The target is the PilT protein domain protein from Bacillota.

Target sequence: MARKLWIDTNVIIRIITGDPKALAEEVGEMLQKVEAGELILRLTPLVIAECCWVLASFYEADPKDISDALLKFTNSIGVETEEKSVVQQALRDYAEKNVDFIDAYIAAHAKANPPEDVVTWDKHFKRLDIRHDRPGNW

Starting minibinder: QYTLFEAFHAFMGIGAKYFSRKSRNPDLRRRAIDAKDKTAATGKEADFVEYLRALKDLKQGVRAQ

Here is the predicted structure of the unmutated complex.
């Protein structure tokens, strides 16, 4: 049985910011165990959201590059993602619809868990094809 | 479906792009870009090792600025 590990945002960020050789050696050992079926890496939607925010805010990454990397990660052998289909839809909308990841996640989550009504003042929800209105209109 | 290597290579690409934008050294930027593209094209360990070296030099150059 594979050992399951929850992955922290900093593992992903340190691949970007740390010493590539030292990190590649240690991460490479973990990758070999995942490929051998000894480890499974688990992701929460909160770690995904934090990755999006950090990469955009501190590393100037555009949403398309962020979404591409995270979609590959969530679709990797040996990786399990909580609410995978919701997260992946939110990542696609984040890349394509000029919305924040968290808004895309709220919309995708609401669609998967009816009723699909969102209370918000943010008009960017028009881009997410979901019923929404400000608090006073409900 | 992807391997973890492919995913981590995509994250490394985000880093390479960021440090390339900050670097004042065009040779370091070109070396990192070429190594990234060659690693993606070949998947060979030797090309990946060159990419790691290129990234190390690129990041150190930015930190020294």
């Amino acid at each position: 049985m594979a050992r399951k590990l929850w992955i922290d945002t900093n593992v992903i960020i340190r691949i970007i910011t740390g010493d590539p050789k030292a990190l590649a050696e240690e991460v490479g050992e973990m990758l070999q165990k995942v490929e051998a079926g000894e480890l499974i890496l688990r992701l929460t939607p909160l770690v995904i959201a934090e990755c999006c925010w950090v990469l955009a805010s501190f590393y100037e990454a555009d949403p398309k590059d962020i979404s591409d990397a995270l979609l590959k990660f969530t679709n990797s052998i040996g990786v399990e993602t909580e609410e995978k289909s919701v997260v992946q839809q939110a990542l696609r909308d984040y890349a394509e619809k000029n919305v924040d990841f968290i808004d895309a996640y709220i919309a995708a989550h609401a669609k998967a868990n009816p009723p699909e009504d969102v209370v918000t003042w943010d008009k960017h929800f028009k881009r997410l094809d979901i019923r929404h209105d400000r608090p006073g209109n409900w | 479906q992807y391997t973890l290597f492919e995913a981590f290579h995509a994250f490394m690409g985000i880093g390479a792009k960021y440090f390339s934008r900050k670097s004042r050294n065009p040779d370091l930027r070109r070396r990192a870009i070429d190594a990234k593209d060659k690693t993606a094209a070949t998947g060979k360990e030797a090309d990946f090792v060159e990419y790691l070296r290129a990234l190390k030099d690129l990041k150190q150059g930015v930190r020294a600025q």

All structures and effects on binding described here were computed, and none has been checked by experiment.

## Step 1: Y2F and I14V

The binder mutations Y2F and I14V together ranked far worse than the start. Y2, in the N-terminal loop, had rested against target K72 and N75, and I14, in helix 1, against target I16, L55 and D65. Removing just a hydroxyl and one carbon left no reliably modeled complex, and neither mutation could be blamed alone.

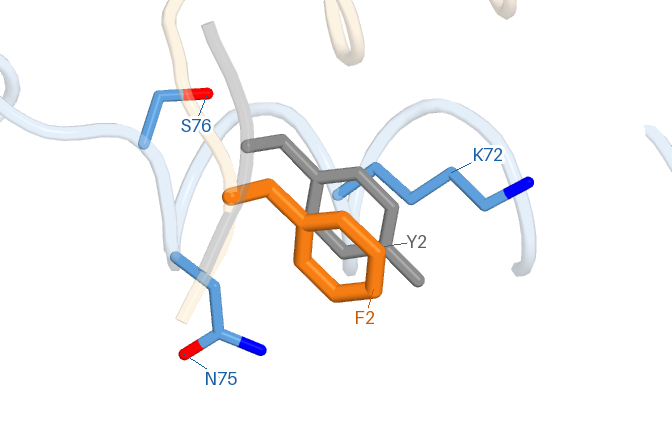
Y2F is shown with the old side chain in gray, the new one in orange, and target K72, N75 and S76 in blue. These views use one predicted model apiece and draw its polar contacts as dashes; only those that persist from model to model count as bonds in the text.

## Step 2: Y2S and Y18S

Pairing Y2S with Y18S also ranked far worse than the start. Y18, in helix 1, had lain against target loop residues Y59 and E60. Serine keeps a hydroxyl but lacks the ring, so lost packing was a plausible cause, although the variant's placement was too uncertain to confirm it.

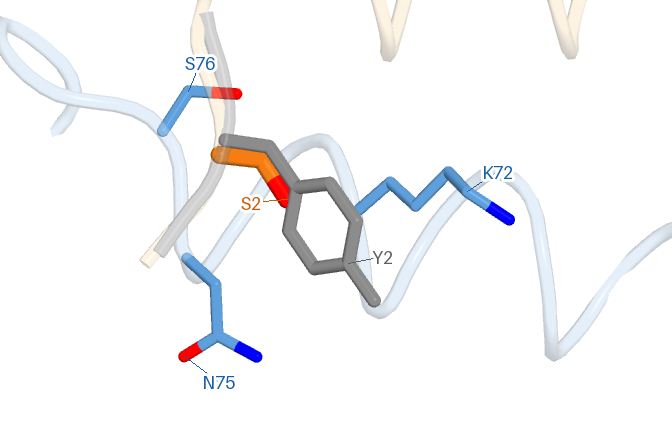
Y2S appears beside target K72, N75 and S76.

## Step 3: A7L

With A7L alone, the design ranked far worse than the start. A7 in helix 1 had sat against target K72 and F73, and the leucine variant had no dependable binding geometry. Alanine lets helices approach closely, so the larger side chain probably did not fit.

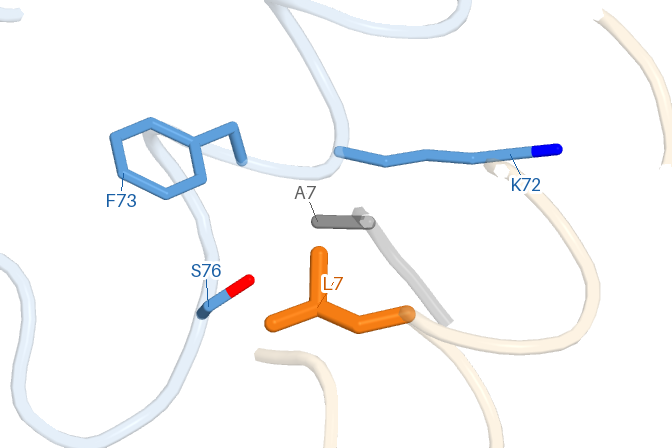
A7L is drawn with target K72, F73 and S76.

## Step 4: R63K

R63K left the ranking about the same, and the start remained the best design so far. R63, late in helix 3, had only grazed target T17, and lysine made no lasting contact. Keeping the charge at such a peripheral position apparently changed little.

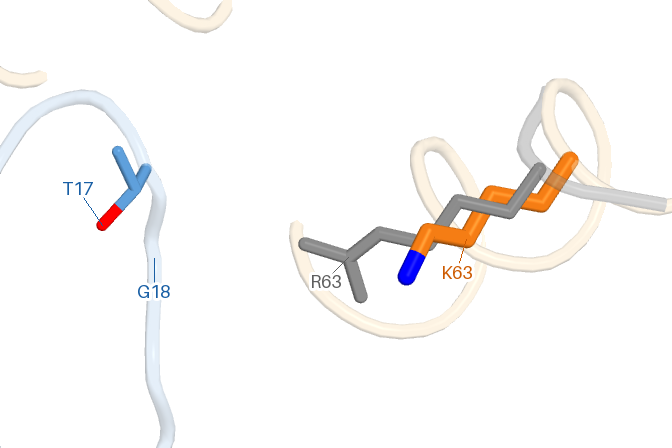
R63K is shown with target T17 and G18.

## Step 5: Y18M

The single mutation Y18M ranked far worse than the start. Methionine is hydrophobic but flexible, and may have been a poor substitute for the flat ring against target Y59 and E60. The complex was too uncertain to reveal new contacts.

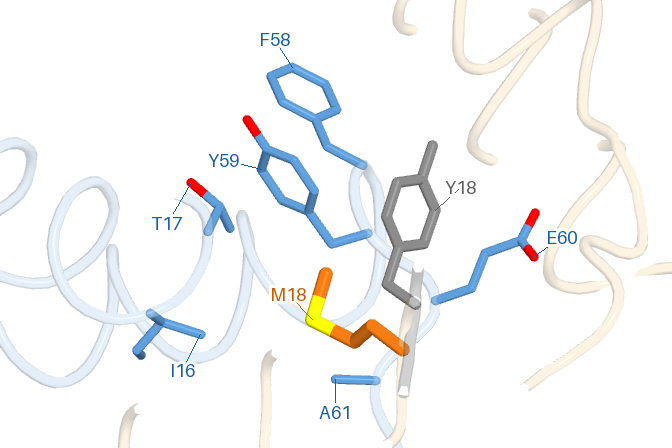
Y18M appears with target I16, T17 and F58 through A61.

## Step 6: M12A and K56R

Combining M12A and K56R ranked better, giving a new best design so far. Position 12 in helix 1 only brushed target I15, before and after. In helix 3, K56 had scarcely reached target D19 and P20, whereas arginine settled against P20. That firmer contact may have helped, but neither mutation was tested separately.

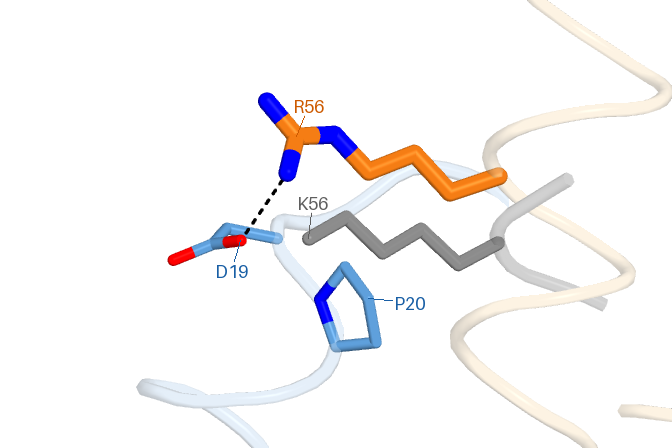
K56R is drawn beside target D19 and P20.

## Step 7: A10L

A10L ranked far worse than the best design so far and was dropped. A10 in helix 1 had touched target A69, and leucine reached D68 and K72 as well. The added contacts did not explain the decline, though a bulky nonpolar group may have sat poorly between those charged residues.

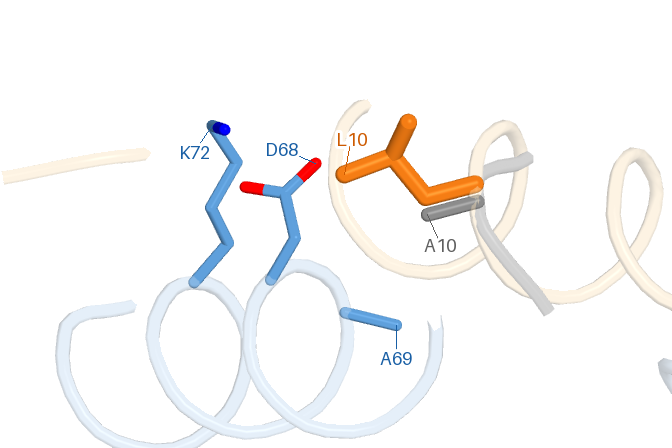
A10L is shown with target D68, A69 and K72.

## Step 8: R53P

R53P ranked better and was carried forward. In helix 3, arginine had leaned on target P20, while proline met target A24. Elsewhere, binder F19, E45 and L52 gained contacts with target T17, L31 and V27, respectively, and binder R56 left target P20. Proline usually strains a helix, but here it may have shifted helix 3 into a better fit.

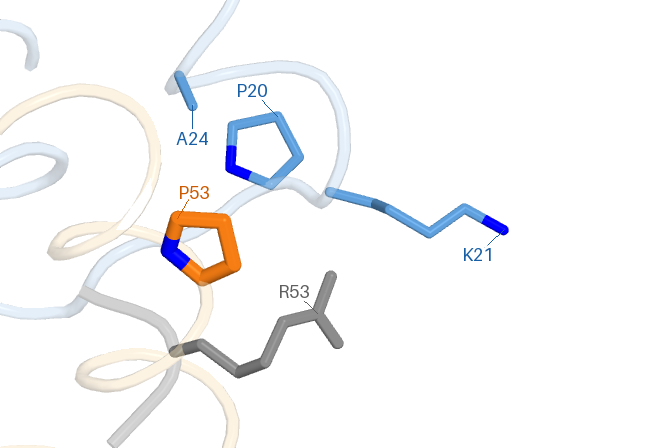
R53P appears with target P20, K21 and A24.

## Step 9: Y2L

On its own, Y2L ranked worse than the best design so far. Leucine preserved the backbone hydrogen bonds to target N75 and I77 and the contact with K72, but no longer packed against N75. Binder L55 also traded target G18 for I16. The tyrosine side chain therefore seemed to add something beyond the backbone pairing.

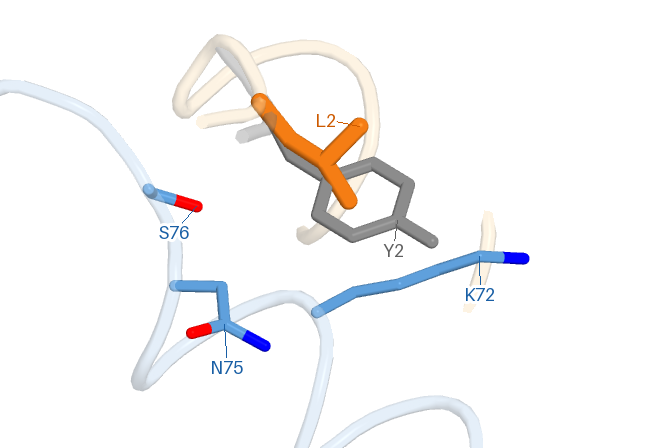
Y2L is drawn with target K72, N75 and S76.

## Step 10: E45I

The E45I variant ranked better and became the best design so far. E45 in helix 3 had touched target L31 and hydrogen-bonded to Q32. Isoleucine gave up that bond and nestled against target G28, L31 and Q32. A nonpolar side chain likely suited this patch, where glycine leaves room beside a hydrophobic leucine.

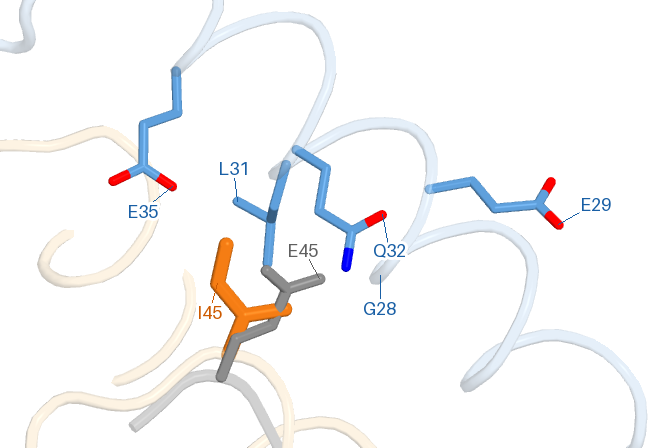
E45I is shown with target G28, E29, L31, Q32 and E35.

## Step 11: Y2I and R56S

Together, Y2I and R56S ranked far worse than the best design so far. I2 still touched target K72 and N75 but lost the backbone hydrogen bond to N75. R56 had by now formed a salt bridge with target D19, which serine exchanged for a hydrogen bond to the backbone of target G18.

Binder L4 also lost target L41, and binder F8 lost target V27 and M30, although binder I14 gained target D65. Either mutation could have loosened the hydrophobic center of the interface.

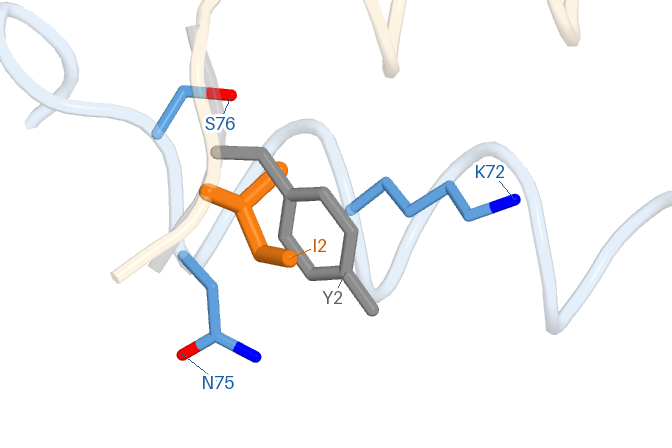
Y2I appears beside target K72, N75 and S76.

## Step 12: Y2D and L55K

Introducing Y2D and L55K made the design rank far worse. Both put charges where uncharged side chains had packed, Y2 against target K72 and N75, and L55 in helix 3 against target T17. Aspartate might seem a natural partner for target K72, but no trustworthy complex emerged to support that pairing.

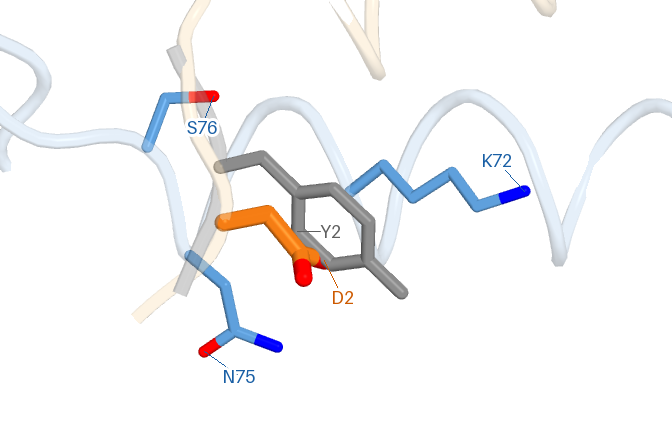
Y2D is drawn with target K72, N75 and S76.

## Step 13: I14R and Y18R

I14R with Y18R ranked far worse than the best design so far. I14 had contacted target L55, and Y18 target Y59 and E60, but the variant could not be placed with confidence. Although the target has acidic residues nearby, any attraction to the arginines presumably failed to repay the lost nonpolar packing.

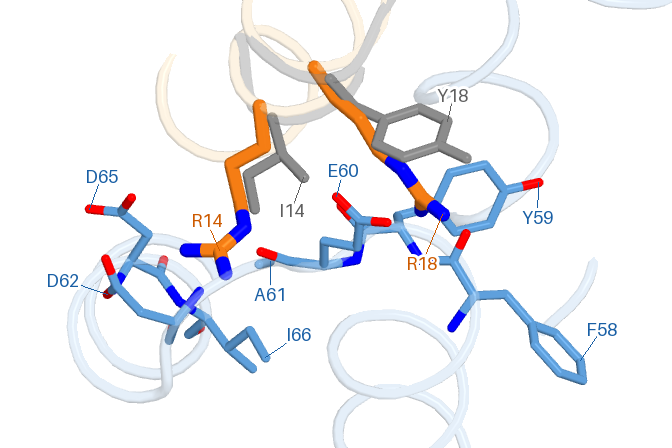
I14R and Y18R are laid onto the earlier design's pose, with target F58 through D62, D65 and I66.

## Step 14: P53R and K59Y

P53R, which restored the starting arginine, and K59Y together ranked better, and both were kept. P53 had rested on target A24, while arginine only skimmed A24 and E25. Further along helix 3, tyrosine retained lysine's contacts with target T17 and D19 but lost the salt bridge to D19. Binder F19 gained target I16. A ring against this target loop may have helped, as may a proline-free helix, but their effects were not separated.

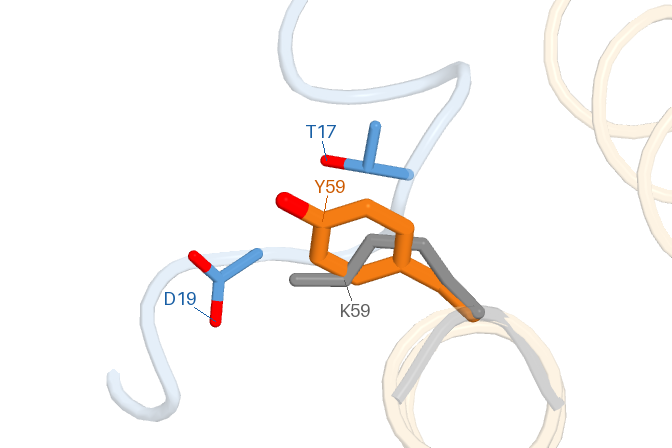
K59Y is shown beside target T17 and D19.

## Step 15: A7M and Y18E

Against the new best design so far, A7M plus Y18E ranked far worse. No reliable structure was available to explain it. Methionine may have crowded target K72 and F73, where alanine had fitted, while glutamate replaced a ring with a negative charge near target E60.

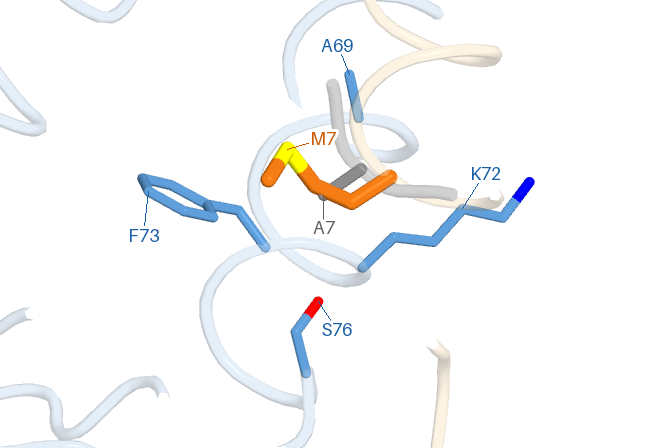
A7M appears with target A69, K72, F73 and S76.

## Step 16: A7Y and L55H

The pair A7Y and L55H ranked far worse too, leaving the binder's position unresolved. Tyrosine was probably too large for alanine's place against target K72 and F73, in line with A7L. Histidine replaced the leucine beside target T17, but its own effect remained unknown.

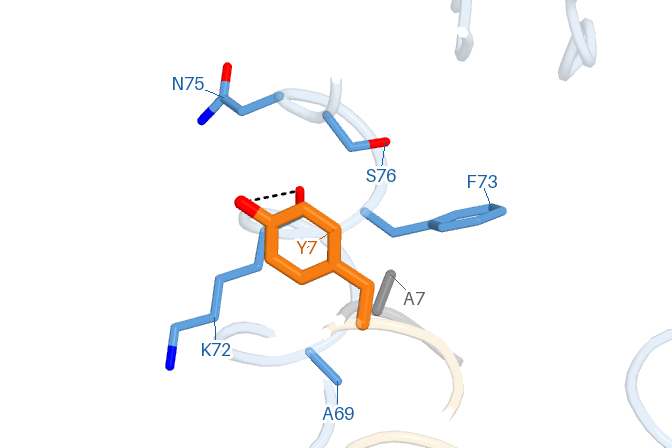
A7Y is drawn with target A69, K72, F73, N75 and S76.

## Step 17: Y18M

Y18M, now made on the best design so far, again ranked far worse. This time the complex could be modeled, with methionine touching target Y59 and E60, as tyrosine had, plus A61. Binder I14 gained target D65 and binder L55 gained target I16, while binder R56 lost target K21 and binder Y59 lost target D19. Reaching the same neighbors apparently could not replace tyrosine's shape or hydroxyl.

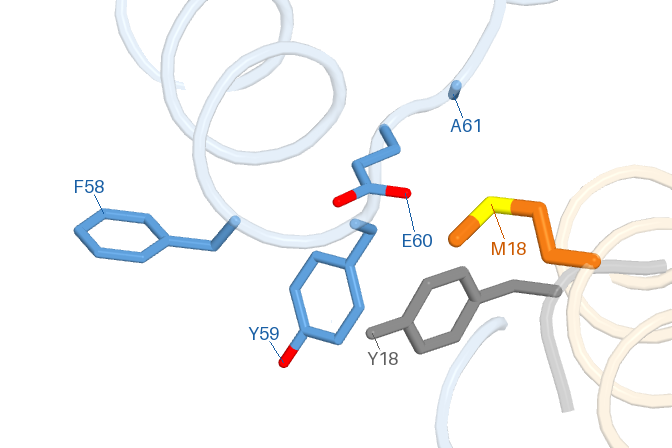
Y18M is shown with target F58, Y59, E60 and A61.

## The best design and what the target favors

The best design overall came from step 14. It carried M12A, E45I, K56R and K59Y, ranked far better than the start, and had a confidently predicted interface.

Final sequence: QYTLFEAFHAFAGIGAKYFSRKSRNPDLRRRAIDAKDKTAATGKIADFVEYLRALRDLYQGVRAQ

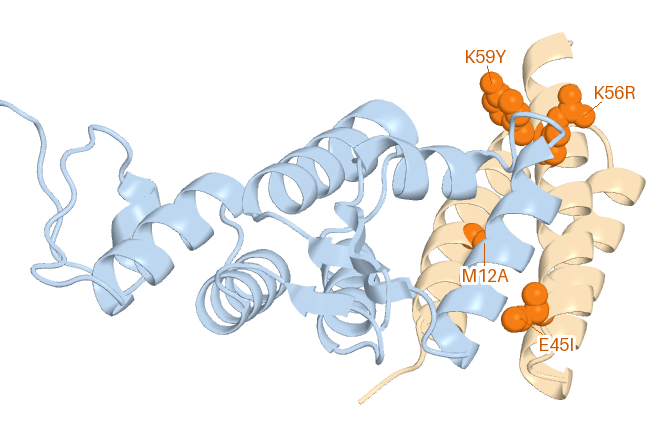
The final complex has the target in pale blue, the binder in pale orange, and side chains that differ from the start as orange spheres.

The predictions favor a hydrophobic face on binder helix 1. L4, F8 and F11, which were never varied, covered a target surface including I12, I15, L31, L70 and F73, and binder I14 extended it to target I16 and L55. At either end, the models prefer tyrosine: binder Y2 against target K72 and N75, with its backbone bonded to N75 and I77, and binder Y18 against target Y59 and E60. Positive side chains suit the acidic rim, where binder K17 paired with target D65, and binder R21 and K22 with target E60.

On helix 3, the predictions favor nonpolar I45 against target L31. Binder R56 and Y59 fit the target loop around D19, though each arrived alongside another mutation. For predicted binding, the things to avoid are bulk in place of binder A7 or A10 and the loss of either tyrosine at 2 or 18. Charges at binder positions 14 and 55 also look risky, but were tried only in double mutants.